Client: The target is a bacterial DUF6883 domain-containing protein: MPNASEAEVPEAKIVRYLLNPNHRSGKSKAQFFLRHGFRSEEWAKLATALLQHASENEVTRREPTPLGERFVIDGLIALADGSTAMLRVVWFIETGETIARLATAYPVRSKRTTQ
The starting nanobody, numbered sequentially along its chain, is: QVQLQESGGGLVQAGGSLRLSCAASERTFSLAAMGWFRQGPGKEREFAAAINWFDGRTYYADSVKGRFTISRDNDKNTVYLQMNSLKPDDTAVYYCAARNTYTIGPRPFTERYLYWGQGTQVTVSS

Predicted starting complex, target first:
Amino acid sequence: MPNASEAEVPEAKIVRYLLNPNHRSGKSKAQFFLRHGFRSEEWAKLATALLQHASENEVTRREPTPLGERFVIDGLIALADGSTAMLRVVWFIETGETIARLATAYPVRSKRTTQ
Amino acid sequence: QVQLQESGGGLVQAGGSLRLSCAASERTFSLAAMGWFRQGPGKEREFAAAINWFDGRTYYADSVKGRFTISRDNDKNTVYLQMNSLKPDDTAVYYCAARNTYTIGPRPFTERYLYWGQGTQVTVSS
Repeated sequence: MPNASEAEVPEAKIVRYLLNPNHRSGKSKAQFFLRHGFRSEEWAKLATALLQHASENEVTRREPTPLGERFVIDGLIALADGSTAMLRVVWFIETGETIARLATAYPVRSKRTTQ
Repeated sequence: QVQLQESGGGLVQAGGSLRLSCAASERTFSLAAMGWFRQGPGKEREFAAAINWFDGRTYYADSVKGRFTISRDNDKNTVYLQMNSLKPDDTAVYYCAARNTYTIGPRPFTERYLYWGQGTQVTVSS
């Protein structure tokens, strides 16, 4: 992902979406992160974890859109409770911009068959 | 919305010191960083110093490094700029600024600061 060390996480994306159990489309994502020890009063802890995830993993998929480009990154993340999960994090670079902003994050299963 | 109120500007002789303060109107956990920018006569606004609100990491422009110190008081929602060994070239309007977008990169992007104070004049006489 271009300029991964300078990628940005808006406070609203964490507090109003990823840690908001009342969000219409984000409820299950919020339940996951809250269950694993993340809290809105310390939203920077989740923001830091997502930025580290982006720096440690390669882009899985790039998806062009009319407004910019989505970068999908799958990789392991350490959660606030000390556990580990496979996380899909999606970043977006708006047309004419060079810095990615967090779009969403959620747990995913490995693509490998377990049985 | 976050409102920022600067204080502490004034006239000081070269070699002197001033301490600027900036109080934020909202609880600090909604902010990611606060900082100071300055604009001298006929110049563009430039970065001076910033502090990450959560971990206290600081950033300084080369022109002020070693002379200026940024600090925070989380209980008062306030950021301070201690300015020592002031030079005539430090004469400027000093603006407090805040951002609610987290990053760990070192670059002080002015366009990422969404909230700005009205500015306080600092004049350093020779």

Consultant: All structures and outcomes here are computed, not measured.

Client: The first mutant has Phe29Asp, Leu31Tyr and Phe54His. Binder Phe29 rests against target Glu41 and hydrogen-bonds through its backbone to Trp43, which Leu31 grazes. Phe54 meets target Ala44.

Consultant: It scores far below the start and has no reliable placement on the target. Making both phenylalanines more polar may weaken the packing, but the edits cannot be separated.

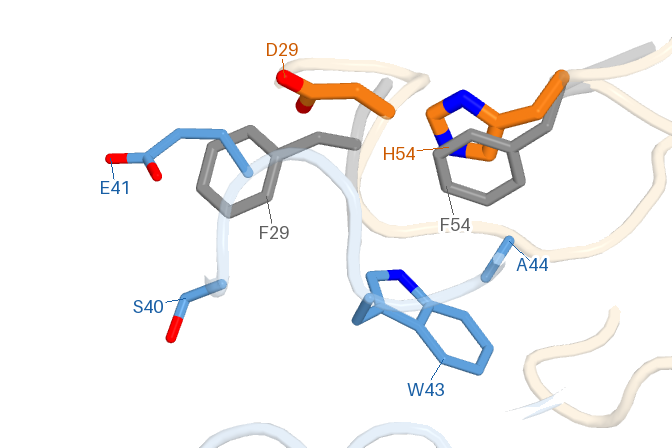
Phe29Asp and Phe54His overlaid on the earlier pose near target Glu41, Trp43 and Ala44, with old side chains gray, new ones orange and target residues blue. Here and below, any dashes link polar atoms that lie close in one sampled model; the text counts only contacts that most of the models share.

Client: What about Phe29Asn, Tyr102Glu and Ile104Trp? In CDR3, Tyr102 pairs backbones with target Val9, lies against Trp43, Ala44, Ala47 and Leu51, and hydrogen-bonds to Thr48. Ile104 also touches Leu51.

Consultant: This is predicted to be very damaging, leaving the binding mode uncertain. Glutamate would bring charge into a largely hydrophobic patch, one possible cause.

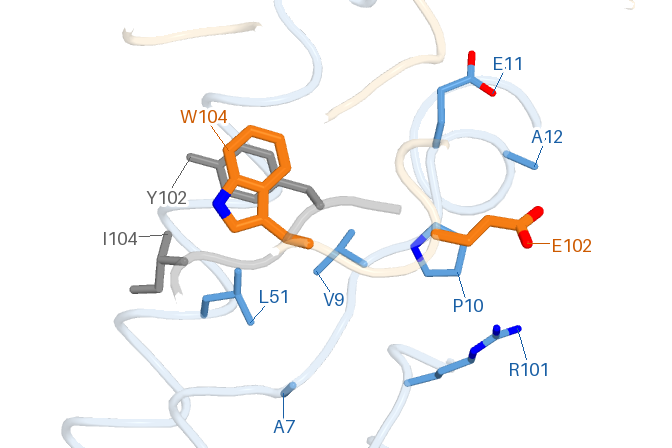
Tyr102Glu and Ile104Trp overlaid on the earlier pose near target Val9 and Leu51.

Client: And Phe54Tyr, Phe109Met and Arg112Ser? Phe54 covers target Ala44, Phe109 brushes Glu6, and Arg112 salt-bridges to Glu8, close to the target's like-charged Arg101.

Consultant: Binding is predicted to be much weaker, with no dependable arrangement. Serine cannot keep the salt bridge, which may contribute.

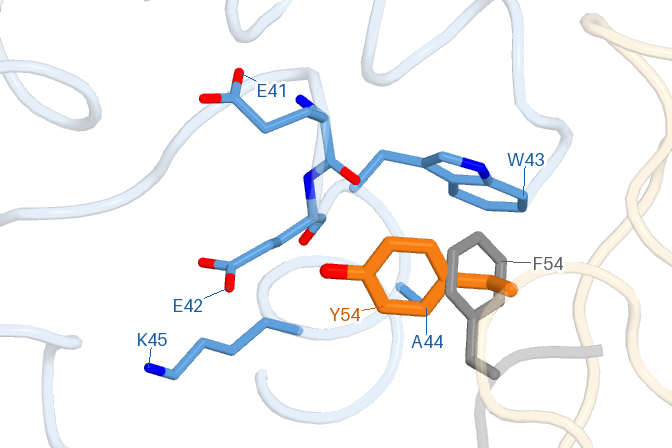
Phe54Tyr near target Trp43, Ala44 and Lys45.

Client: Take Arg99Asn, Thr103Phe and Arg112Tyr. Both arginines pair with target Glu8, while Thr103 hydrogen-bonds to the backbone of Ala7.

Consultant: The set is computed to be highly unfavorable, and its contacts are unresolved. Glu8 may suffer from losing both positive partners.

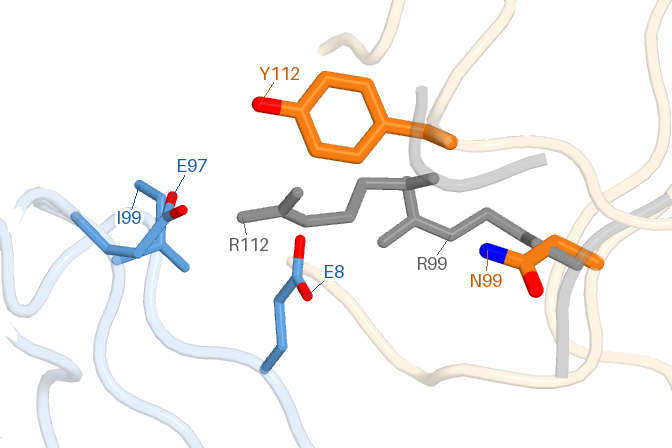
Arg112Tyr and Arg99Asn near target Glu8 and Glu97.

Client: How do Phe29His, Tyr102Arg and Arg112Trp fare? The old residues touch target Glu41, the hydrophobic patch and Glu8, respectively.

Consultant: They score far below the start, without a trustworthy complex. Charging the patch and removing a salt bridge could each hurt.

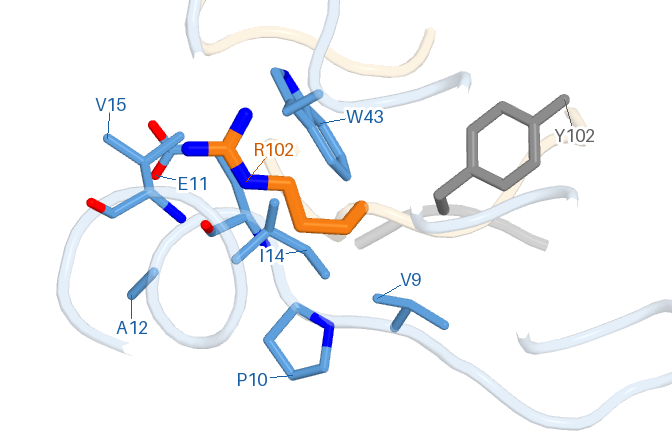
Tyr102Arg overlaid on the earlier pose near target Val9 and Trp43.

Client: What about Gly105Val alone? This CDR3 glycine only skims target Ser5.

Consultant: It is predicted to bind more tightly and becomes the running best. Val105 nestles against Ser5 and Glu6 and forms a backbone hydrogen bond with Ser5, though binder Thr101 leaves Glu8. Valine probably adds contact surface and steadies the loop.

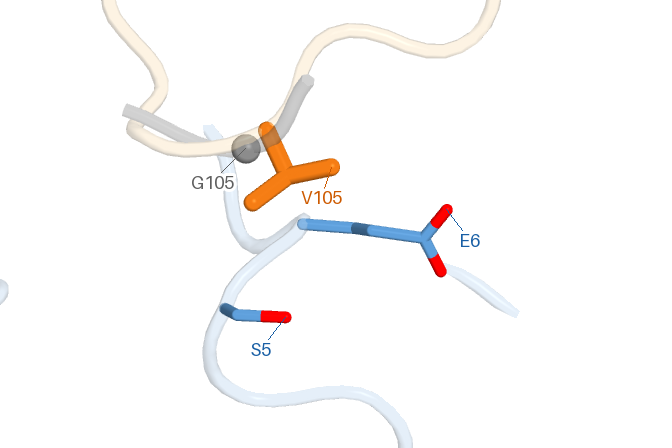
Gly105Val beside target Ser5 and Glu6.

Client: Then Arg107Leu? With Val105 present, Arg107 lies against target Glu6 and Ile99, salt-bridging to Glu6 and hydrogen-bonding to Thr98.

Consultant: That scores below the running best. Leucine merely brushes Glu8. Thr101 regains Glu8, but Thr103 and Val105 lose hydrogen bonds to the target backbone. Leucine may offer too little in exchange for these polar contacts.

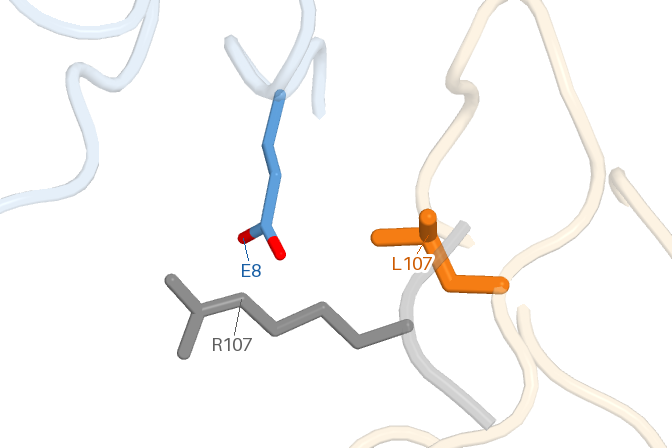
Arg107Leu near target Glu8, with the old binder overlaid on the new pose.

Client: Consider Phe54Leu, Val105Ser and Arg107Met, whose predecessors touch target Ala44, Ser5 and Glu6.

Consultant: Together they are predicted to be severely damaging, with no clear docking position. Losing valine's packing and arginine's charge could loosen the hold around Glu6.

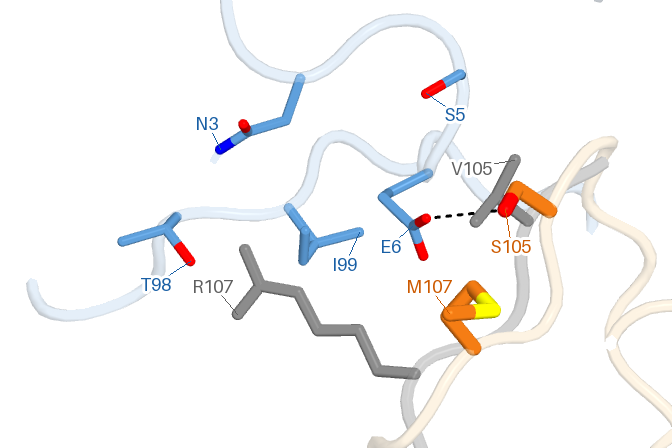
Val105Ser and Arg107Met near target Ser5, Glu6 and Ile99.

Client: And Phe29Leu, Ser30Tyr and Phe54Ala? The phenylalanines meet target Glu41 and Ala44, and Ser30 lightly touches Glu11 and Trp43.

Consultant: This mutant is predicted to bind more weakly. Leu29 keeps Glu41, while Tyr30 reaches Glu11 and Val15 and takes over the backbone bond to Trp43. However, Ala54 hardly reaches Ala44, and Val105 leaves Ser5 and Glu6. Those losses seem to outweigh the gains.

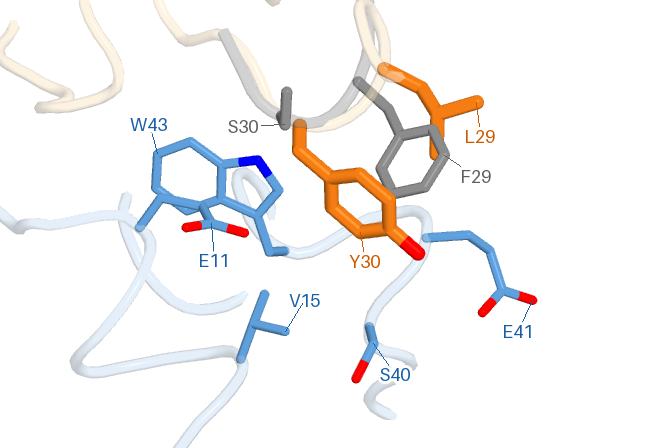
Phe29Leu and Ser30Tyr near target Glu11, Val15, Glu41 and Trp43.

Client: What of Tyr102Arg, Thr103Val and Arg112His? Tyr102 fills the patch, Thr103 bonds to the backbone of target Glu6 and Ala7, and Arg112 pairs with Glu8 and Glu97.

Consultant: They score far below the running best, and the placement is unreliable. Besides the new charge at 102, losing a hydroxyl and the salt bridges could matter.

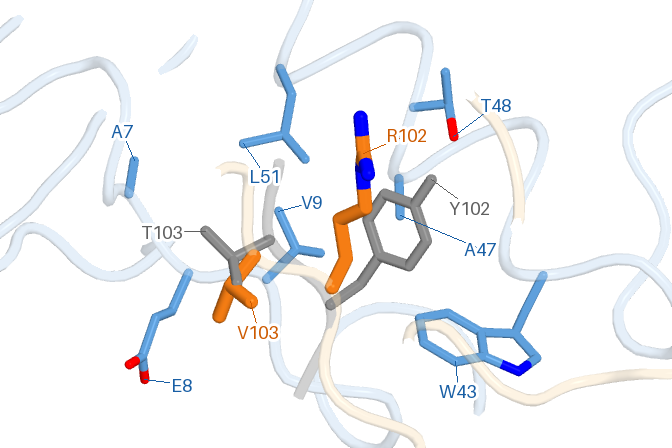
Tyr102Arg and Thr103Val near target Ala7, Trp43 and Leu51.

Client: Would Arg107Phe suit the arginine's spot against target Glu6 and Ile99?

Consultant: It is computed to be unfavorable. The ring touches both but cannot make the salt bridge or the Thr98 hydrogen bond, and binder Thr103 and Val105 lose contacts with Glu6. Hydrophobic bulk appears to be a poor substitute here.

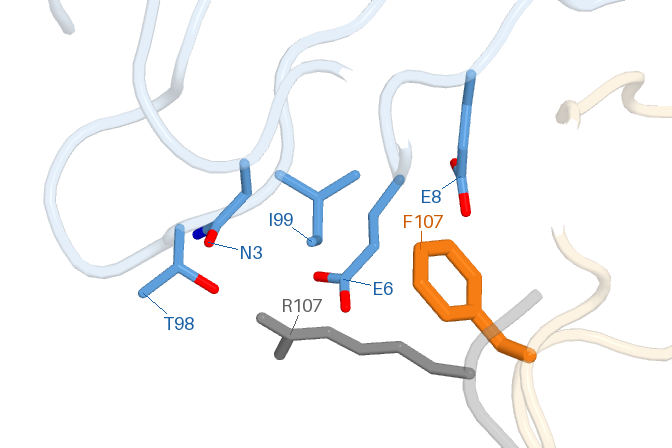
Arg107Phe near target Glu6, Thr98 and Ile99.

Client: What does Tyr102Arg do alone, replacing the ring that lies among target Trp43, Ala44, Ala47 and Leu51?

Consultant: It is predicted to bind far more weakly, with no credible complex. This edit is enough by itself, probably because burying a charge among nonpolar side chains is costly.

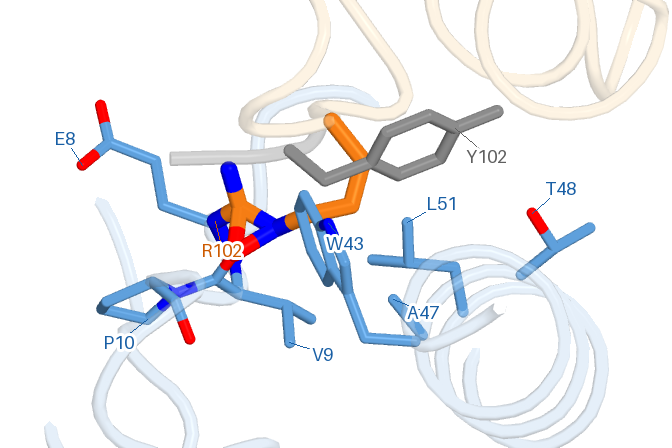
Tyr102Arg near target Trp43, Ala47, Thr48 and Leu51.

Client: Now Phe29Tyr, Arg107Ser and Arg112Lys. Phe29 touches target Glu41 and Trp43, Arg107 pairs with Glu6, and Arg112 pairs with Glu8 and Glu97 near Arg101.

Consultant: This scores far above the running best and replaces it, carrying Val105 along. Tyr29 keeps only the backbone bond to Trp43, Ser107 makes no lasting contact, and Lys112 keeps the Glu8 salt bridge. Thr101 regains Glu8, while Thr103 and Val105 lose their hydrogen bonds to the target backbone. Lysine may ease repulsion from target Arg101, but the contacts do not explain so large a gain, and no edit is isolated.

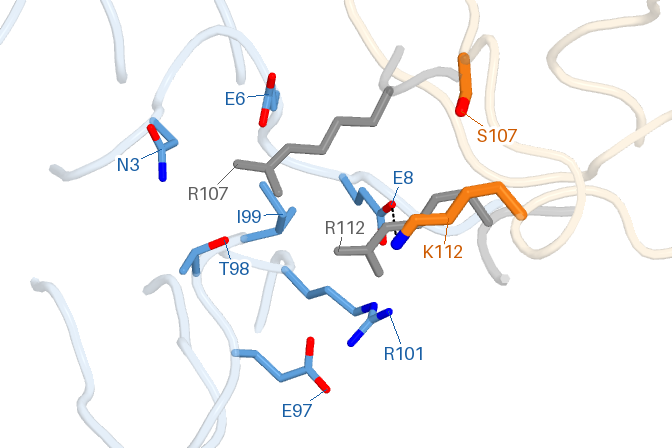
Arg112Lys and Arg107Ser near target Glu6, Glu8, Glu97 and Arg101.

Client: From there, what about Leu31Trp, Phe54Met and Asn100Pro? Leu31 grazes target Trp43, Phe54 meets Ala44, and Asn100 pairs backbones with Glu11.

Consultant: The combination is computed to be strongly unfavorable. All three contacts persist, and only binder Ser30's touch on Glu11 disappears, which hardly accounts for the drop. Proline might strain CDR3.

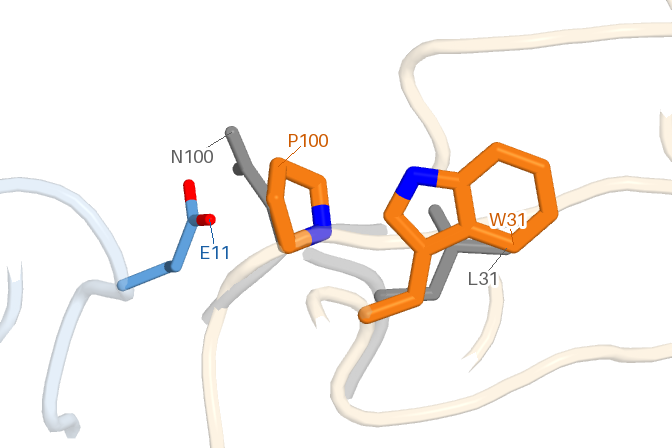
Asn100Pro and Leu31Trp with target Glu11.

Client: And Phe54Val, Thr101Val and Tyr102Val? Phe54 contacts target Ala44, Thr101 lies on Glu8 and Pro10, and Tyr102 occupies the patch.

Consultant: They are predicted to be tolerated, scoring about level, so the running best stays. The valines keep those contacts, Val54 adds target Lys45 and Thr48, and Ile104 reaches Ser5. Val102 retains the backbone bond to Val9, suggesting that nonpolar character matters more here than a ring.

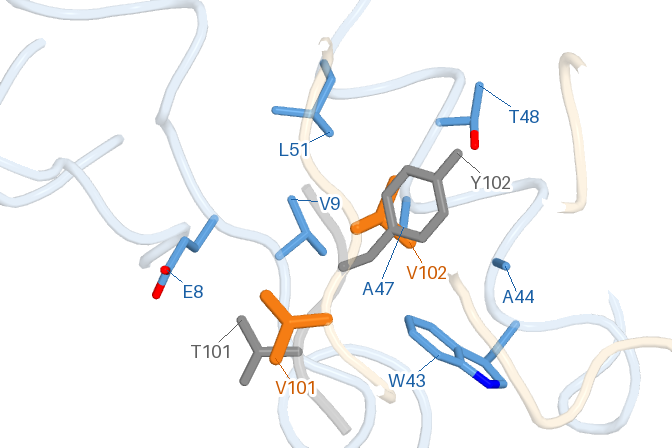
Tyr102Val and Thr101Val near target Glu8, Val9, Trp43 and Leu51.

Client: How about Phe54Gln alone, where the CDR2 ring rests on target Ala44?

Consultant: It scores below the running best. Glutamine still touches Ala44, but a polar amide probably suits that methyl group less well.

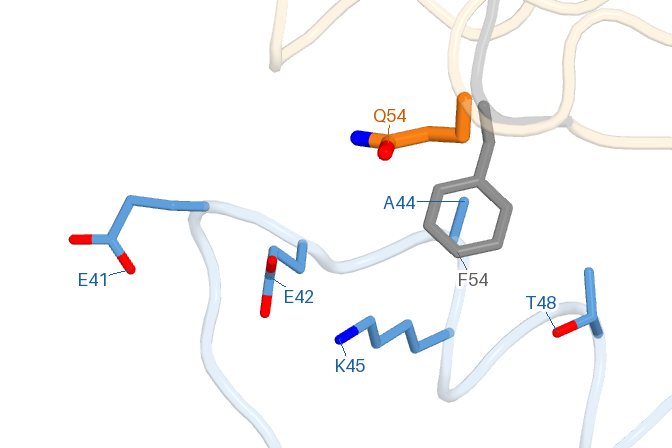
Phe54Gln near target Ala44, Lys45 and Thr48.

Client: And Thr103Asp? The threonine now sits against target Glu8.

Consultant: It is predicted to be very damaging, and the binder has no convincing placement. Repulsion from target Glu8 and nearby Glu6 is the likely reason.

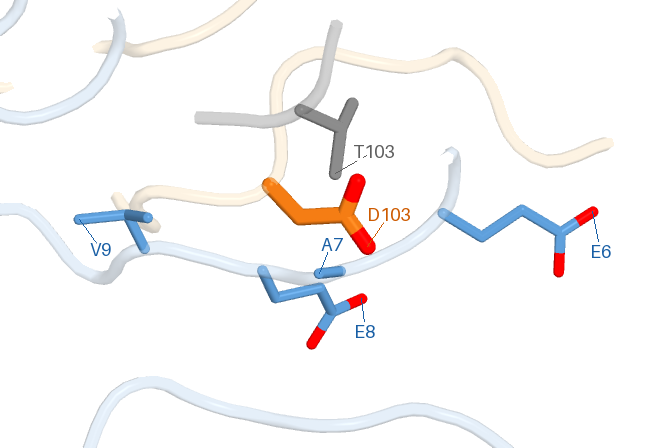
Thr103Asp overlaid on the earlier pose near target Glu6 and Glu8.

Client: Which design is best overall?

Consultant: The one with Phe29Tyr, Gly105Val, Arg107Ser and Arg112Lys, which scores far above the start and has a confidently predicted interface: QVQLQESGGGLVQAGGSLRLSCAASERTYSLAAMGWFRQGPGKEREFAAAINWFDGRTYYADSVKGRFTISRDNDKNTVYLQMNSLKPDDTAVYYCAARNTYTIVPSPFTEKYLYWGQGTQVTVSS

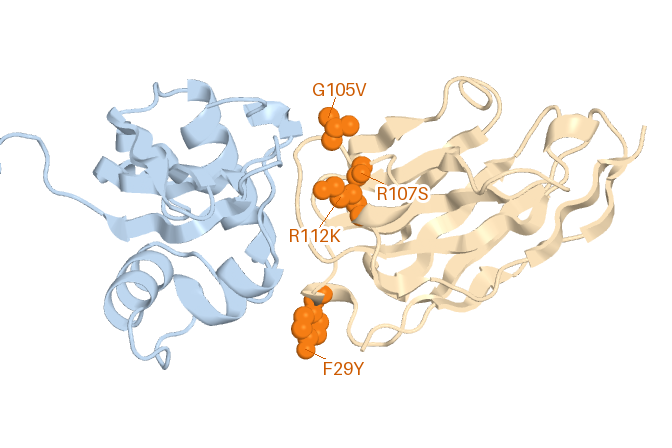
The final complex, with the target pale blue, the binder pale orange and changed side chains as orange spheres.

Client: What does this target want from a binder?

Consultant: The predictions favor a CDR3 whose backbone pairs with target Val9 and Glu11 through positions 102 and 100. Tyrosine at 102, or valine in one combination, covers the patch around target Trp43 and Leu51, helped by Ile104. Target Glu8 takes positive partners, Arg99 and Lys112, with uncharged residues at 101 and 103 alongside.

They also favor a nonpolar side chain at 54 against target Ala44, a CDR1 backbone bond to Trp43, and valine over glycine at 105. Tyr29, Ser107 and Lys112 are supported only as a set. The edits they disfavor individually are arginine at 102, aspartate at 103, glutamine at 54, and leucine or phenylalanine in place of Arg107.